# Side-chain changes in a minibinder against a bacterial endonuclease

A protein surface that mixes aromatic and aliphatic side chains with charged ones poses a problem of balance: a binder must cover the nonpolar patches without stranding polar groups away from water. An 84-residue helical minibinder faced this problem on a bacterial endonuclease. All structures and binding effects described here were computed, and none was measured in a laboratory.

Target sequence: MMKHGYVYILTNKKHGTLYIGVTSDLPKRIHQHREGLIDGFTKNYGLKSLVYYEAHDDITDAIQREKQMKKWRRSWKIELIESMNPLWLDLYNGLHGFPLSRE

Starting binder sequence: MSAEEAHRILVRMLMGMSAAKSERSVRRLEAEVERDLRRMSRSNRRAVLRSLRRTLRLSERGRGPRVDRRILRRVIRVAERMAR

The two are predicted to dock like this:
Amino acid sequence: MMKHGYVYILTNKKHGTLYIGVTSDLPKRIHQHREGLIDGFTKNYGLKSLVYYEAHDDITDAIQREKQMKKWRRSWKIELIESMNPLWLDLYNGLHGFPLSRE
Amino acid sequence: MSAEEAHRILVRMLMGMSAAKSERSVRRLEAEVERDLRRMSRSNRRAVLRSLRRTLRLSERGRGPRVDRRILRRVIRVAERMAR
Repeated sequence: MMKHGYVYILTNKKHGTLYIGVTSDLPKRIHQHREGLIDGFTKNYGLKSLVYYEAHDDITDAIQREKQMKKWRRSWKIELIESMNPLWLDLYNGLHGFPLSRE
Repeated sequence: MSAEEAHRILVRMLMGMSAAKSERSVRRLEAEVERDLRRMSRSNRRAVLRSLRRTLRLSERGRGPRVDRRILRRVIRVAERMAR
């Protein structure tokens, strides 16, 4: 079985600063961001709200998608977020049925 | 069911479309979509349909979520039936 990958977007508020990341374990990675456990850009700007995520069967596909999205215009990133999440809800607490890798 | 909960369910539907690999898993997704929509008000079902159609338009332009458009169109057909 290929290891799953997830591309996600964090923000600090509706139409705020955007950060795009990739991970194999989305709930764990977002928890770390919310608790300030990852030094760098997201901690410095308080980016704790998960406003978008997408699953990929293979993490290498997620990495390529992340690289592409980082080159997008800000307006395209916002358009993507709002296609699935027009209210900019924090999606962290609503992660149900999320496929997780077994240890 | 609140509008926020209905929206959260929409996000889960779209994420499931990204994960679906086989005809069996797509049929399971369709059943899950129908089940979730049945629990919604008519107004919320129509809102979900509008969001799914918008997602299809973005996908066709290359700026949408990474979904198989064939699967998305099948989910839209379920949502159209449920929005009547």

Initially, the binder's first helix lay against target Y53, M84, P86 and L91, its third helix against target E79 and S83, and the following loop against target R65, W76 and L80. Each round altered the working design, the best obtained up to then.

## Round 1: E4->D + K21->R + L58->K

Binder E4 grazed target L89, K21 grazed target D57, and L58 rested on target E79 and S83. Predicted affinity fell, and the variant could not be placed reliably. Putting a charge at the interfacial position 58 may have been costly, but the changes were not separated.

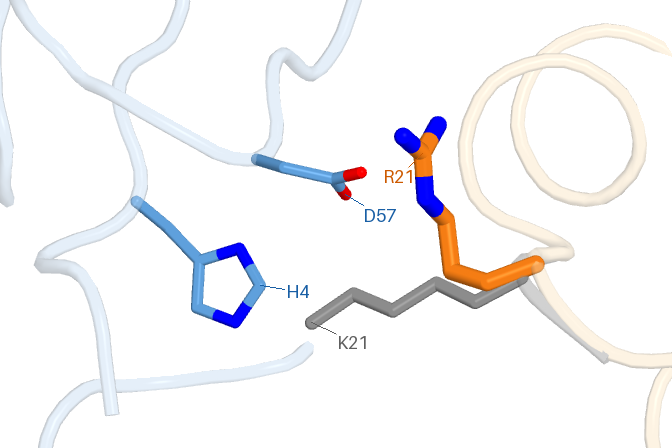
K21->R near target H4 and D57, overlaid on the earlier pose, with the old side chain gray, the new one orange and target residues blue. Here and below, any dashes link polar atoms that lie close in one sampled model; a bond that most other predictions lack is treated as absent in the text.

## Round 2: R12->N + M15->L + R63->W

Binder R12 had no regular partner, M15 touched target Y53 and M84, and R63 lay on target W76 while pairing with E79. The variant was predicted to bind more weakly, with an uncertain placement. Loss of the salt bridge was one possible cause.

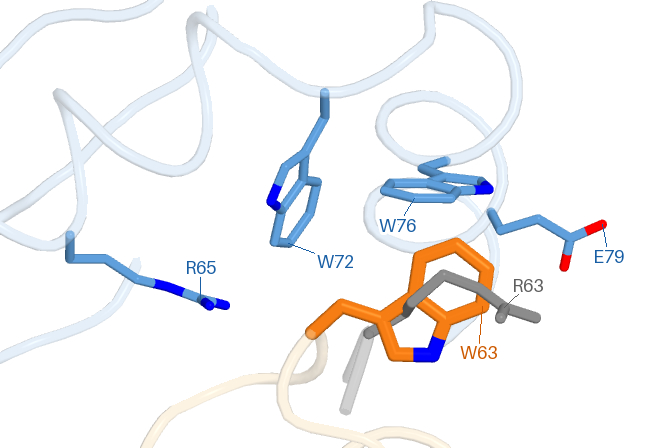
R63->W beside target R65, W72, W76 and E79.

## Round 3: S2->T

Binder S2, near the amino terminus, made no lasting contact with the target. Predicted affinity was essentially unchanged. Threonine likewise found no partner, and the starting design was retained.

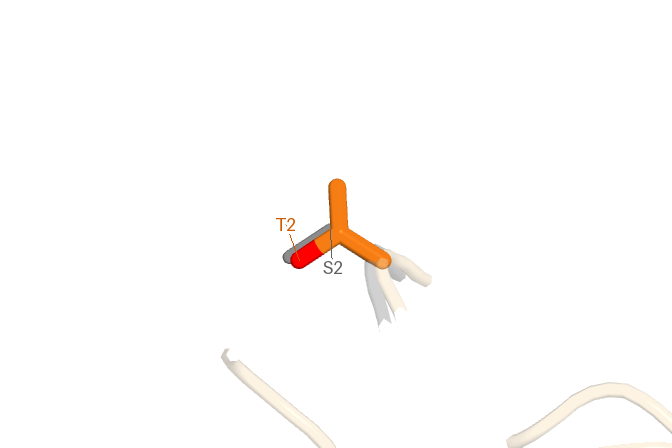
S2->T, with no target residue nearby.

## Round 4: M82->E

Binder M82, in the fourth helix, lay outside the interface. Predicted affinity rose, and E82 entered the working design. The glutamate also stayed clear of the target, so contacts did not explain the gain; an acid might have suited this arginine-rich helix.

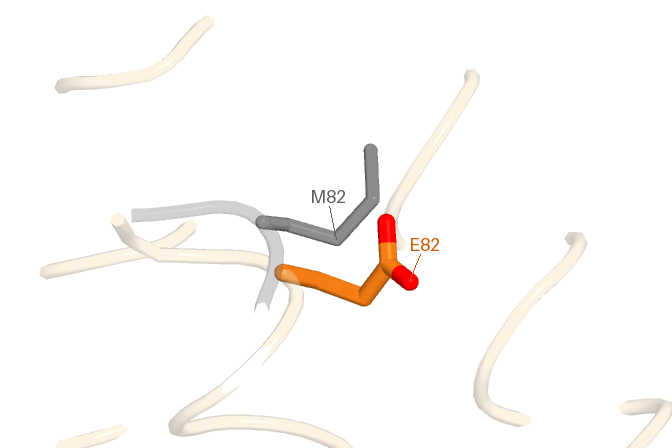
M82->E, with no target residue close enough to draw.

## Round 5: M15->T + R54->H + R63->V

In the new working design, binder M15 touched target H4, A55 and L100, and R54 touched target S83. Binder R63 lay against target W72 and W76 and paired with E79. The combination was expected to hurt severely, and no dependable complex emerged. Valine has neither arginine's reach nor its charge, though the other changes may have contributed.

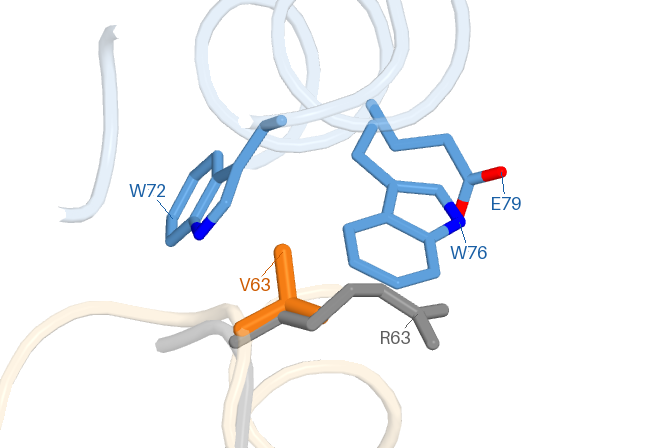
R63->V beside target W72, W76 and E79.

## Round 6: A19->L + R54->P + G64->N

Binder A19 brushed target D57, R54 met target S83, and the G64 backbone was hydrogen-bonded to target R65. Predicted affinity fell sharply, leaving the binding mode unresolved. Proline could have disrupted the third helix, and asparagine could have crowded the loop.

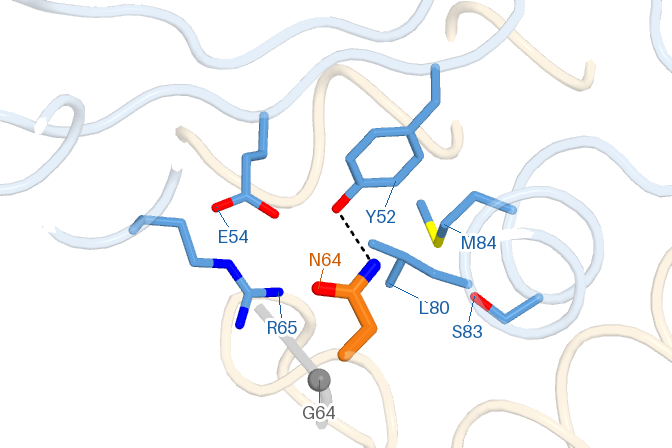
G64->N among target Y52, E54, R65, L80, S83 and M84.

## Round 7: R63->Y

This change replaced only the binder arginine that contacted target W72, W76 and E79. The variant was predicted to bind far more weakly and had no reliable placement. Arginine can lie against aromatic rings while pairing with a carboxylate, and this working design apparently depended on that combination.

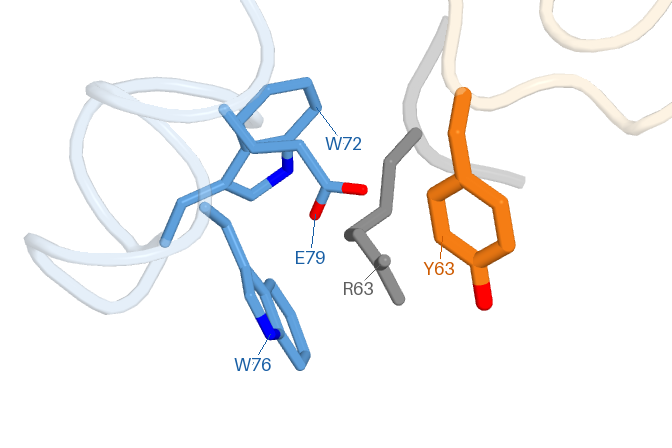
R63->Y beside target W72, W76 and E79.

## Round 8: R54->W

Binder R54 leaned on target S83. The change was expected to hurt. Tryptophan reached target E79 as well as S83, but the binder shifted: H7 exchanged target M84 for L87, M15 exchanged target A55 for M84, V11 gained target L91, and L10 lost target M84. The bulky ring probably imposed a less favorable fit.

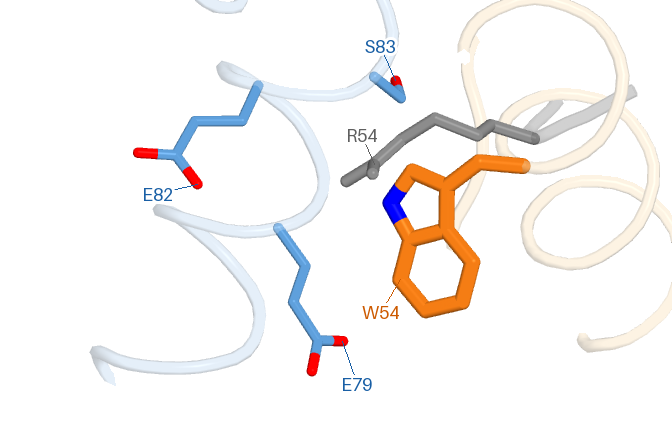
R54->W beside target E79, E82 and S83.

## Round 9: R63->E

Binder R63 still joined target W72, W76 and E79. Predicted affinity dropped steeply, and the complex could not be modelled with confidence. Repulsion from target E79 was a likely factor, although the neutral tyrosine had also fared badly.

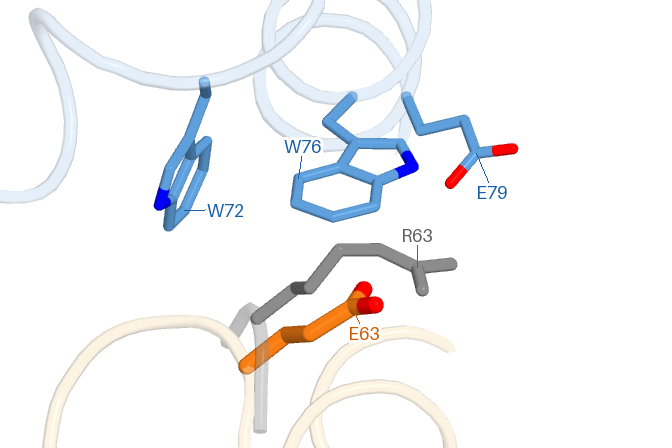
R63->E, overlaid on the earlier pose, near target W72, W76 and E79.

## Round 10: M15->D

Binder M15 lay against target H4, A55 and L100. Predicted affinity held about level, and the change was not kept. Aspartate only skimmed target Y53, while binder E4 gained target L89, V11 gained target L91, and T55 formed a hydrogen bond to the target S83 backbone. These contacts may have offset the loss of methionine's.

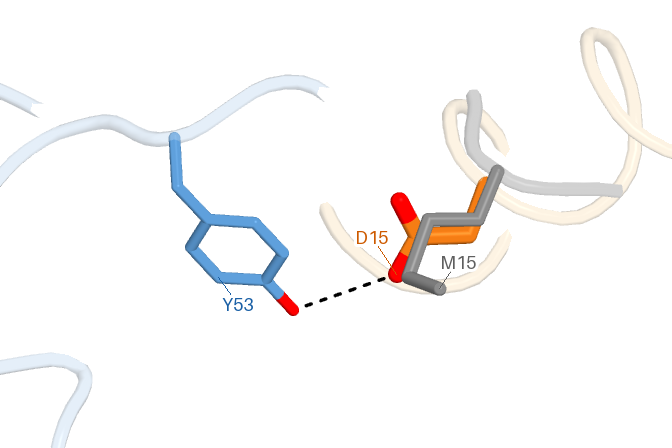
M15->D near target Y53, with the old binder overlaid on the new pose.

## Round 11: H7->I + M15->Q + P65->M

Binder H7 touched target Y53, M84 and L91 and was hydrogen-bonded to the M84 backbone. Binder M15 met target H4, A55 and L100, and P65 met target L80. The variant was predicted to bind far more tightly and became the working design.

The binder moved, bringing I7 against target P86, L87 and L89, a nonpolar stretch suited to isoleucine. Binder Q15 lay on target Y53 and hydrogen-bonded to its backbone, while M65 reached target M84. Binder E4 and R8 also gained target L89, and V11 gained target M84. Better nonpolar coverage and the new hydrogen bond plausibly acted together, but no single change could be credited.

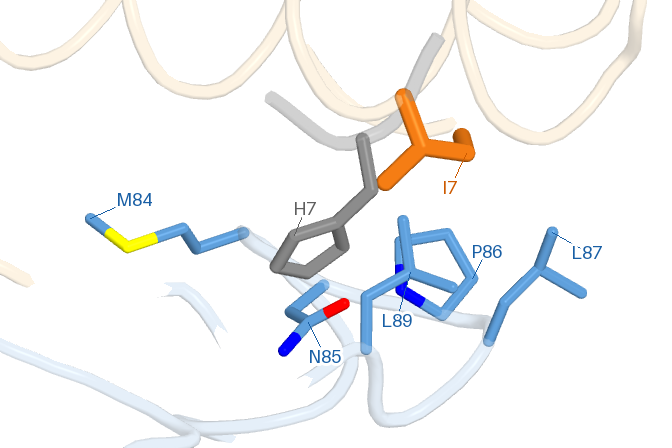
H7->I beside target M84, N85, P86, L87 and L89, with the old binder overlaid on the new pose.

## Round 12: R66->Y

Binder R66 rested against target H56. Predicted affinity hardly moved. Tyrosine kept that contact, suggesting that either flat group could serve, and the working design kept arginine.

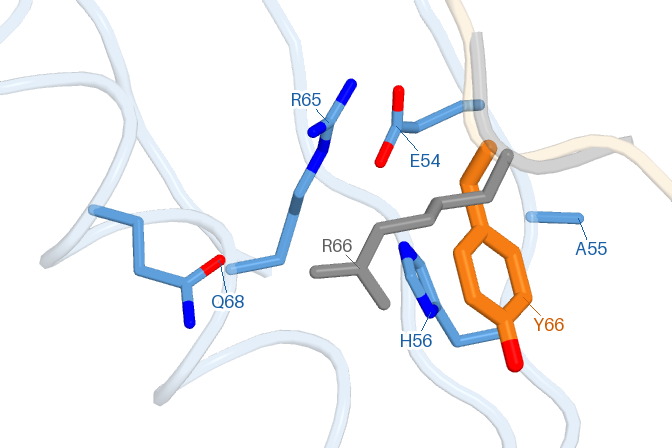
R66->Y near target E54, A55, H56, R65 and Q68.

## Round 13: A3->K + R28->Y + R63->Y

Binder A3 grazed target L87, R28 had no consistent partner, and R63 contacted target W76 and paired with E79. The set was expected neither to help nor to hurt, and was not adopted. Binder K3 touched target L87 and Y28 stayed clear, while Y63 lay against target W72, W76 and E79, hydrogen-bonding to the last. The contrast with round 7 suggested that the remodelled interface, or the accompanying changes, let tyrosine stand in for arginine.

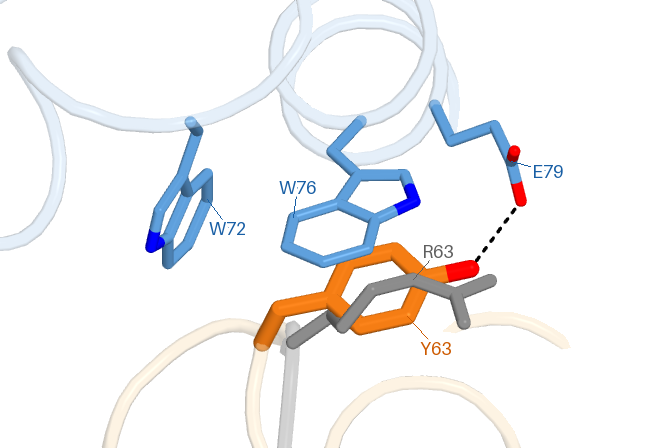
R63->Y next to target W72, W76 and E79.

## Round 14: S2->T + T55->H + V67->I

Binder S2 and V67 lacked regular partners, and T55 only brushed target S83. Predicted affinity rose, and all three changes were carried forward. Binder H55 lay against target S83 and hydrogen-bonded to it, whereas T2 and I67 remained out of contact. Binder L58 gained target L80, R63 gained a backbone hydrogen bond with target R65, and R66 lost target H56. Histidine's longer polar reach was the likeliest explanation, though it was not tested alone.

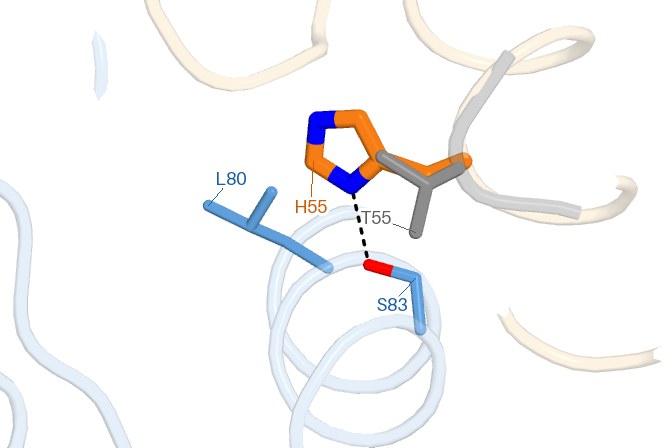
T55->H beside target L80 and S83.

## Round 15: E4->I + K21->N + G64->M

Binder E4 touched target L89, K21 formed a salt bridge with target D57, and the G64 backbone bonded to target R65. The changes were expected to hurt greatly, and the binder's position became uncertain. Asparagine could not keep the salt bridge, and methionine may have obstructed the loop's close approach.

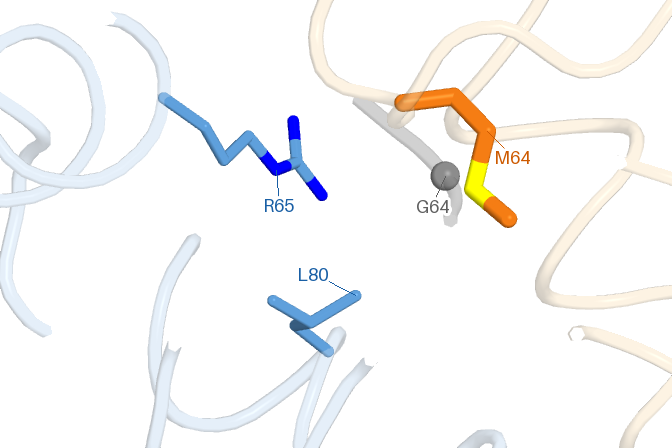
G64->M near target R65 and L80.

## Round 16: E4->Q

Binder E4 rested on target L89. Predicted affinity stayed about the same, and glutamate was retained. Glutamine preserved the contact, which therefore seemed not to need a charge, although binder L10 lost target M84.

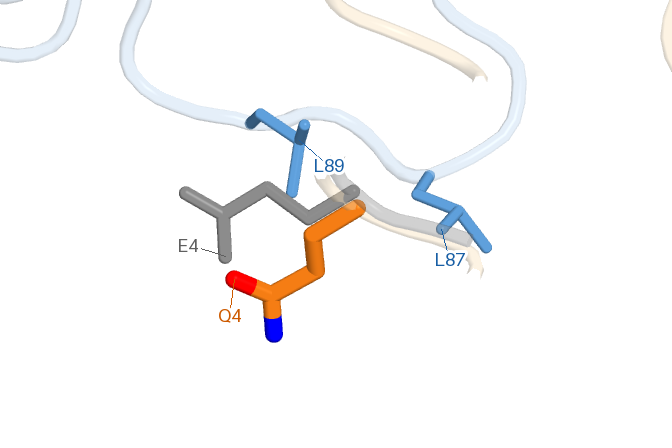
E4->Q beside target L87 and L89.

## Round 17: L10->E + Q15->Y + G64->K

Binder L10 touched target M84, Q15 lay on target Y53 and bonded to its backbone, and G64 bonded to target R65. The variant was predicted to bind much more weakly, with no trustworthy arrangement. A carboxylate beside target M84, a bulky ring replacing the amide, or a lysine near target R65 could each have been responsible.

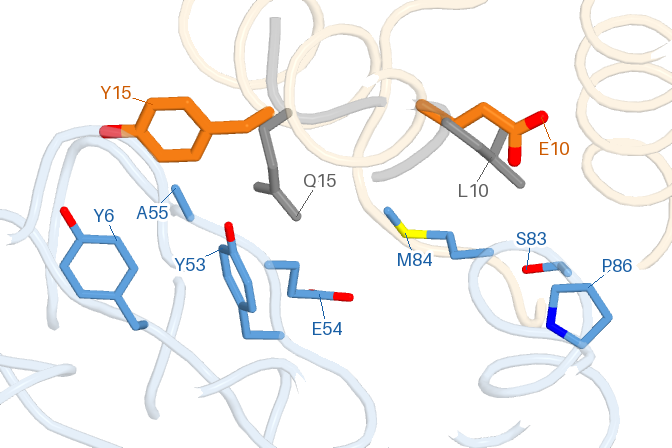
Q15->Y and L10->E near target Y6, Y53, E54, A55, S83, M84 and P86.

## Round 18: Q15->V + K21->R + M65->E

Binder Q15 was hydrogen-bonded to the target Y53 backbone, K21 paired with target D57, and M65 spanned target Y52, E54 and M84. Predicted affinity fell markedly. Binder R21 kept the salt bridge, but V15 touched target Y53 without the hydrogen bond, E65 retained only target E54, and R8 lost target L89. The missing bond and the exchange of nonpolar contact for adjacent acids probably outweighed what remained.

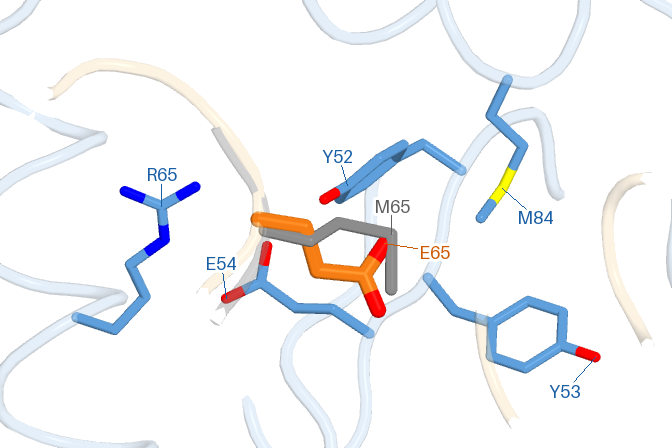
M65->E among target Y52, Y53, E54, R65 and M84.

## What the target asks of a binder

The best design came from round 14 and combined S2->T + H7->I + M15->Q + T55->H + P65->M + V67->I + M82->E. It was predicted to bind far more tightly than the starting design, through a confidently modelled interface.

Final binder sequence: MTAEEAIRILVRMLQGMSAAKSERSVRRLEAEVERDLRRMSRSNRRAVLRSLRRHLRLSERGRGMRIDRRILRRVIRVAEREAR

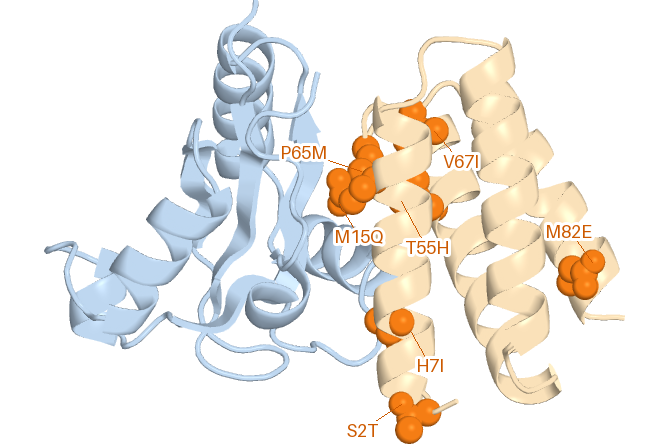
The final complex, with the target pale blue, the binder pale orange and the changed side chains as orange spheres.

The predictions favored a nonpolar core. Binder I7 covered the target loop from N85 to L89, while L10, V11, L14 and M65 gathered around target M84, and L58 met target L80. Around this core they favored polar groups with matching partners: binder Q15 at the target Y53 backbone, H55 at target S83, and K21 and R66 at target D57. Binder position 63 suited arginine, which met both target tryptophans and E79; tyrosine was tolerated only in a later design. Binder positions 4 and 66 accepted glutamine and tyrosine, respectively.

In isolated changes, the predictions disfavored an acid at binder position 63 and tryptophan at 54. Combined changes argued more tentatively against charges at binder positions 10, 58 and 65, proline at 54, and replacement of G64, whose backbone bonded to target R65.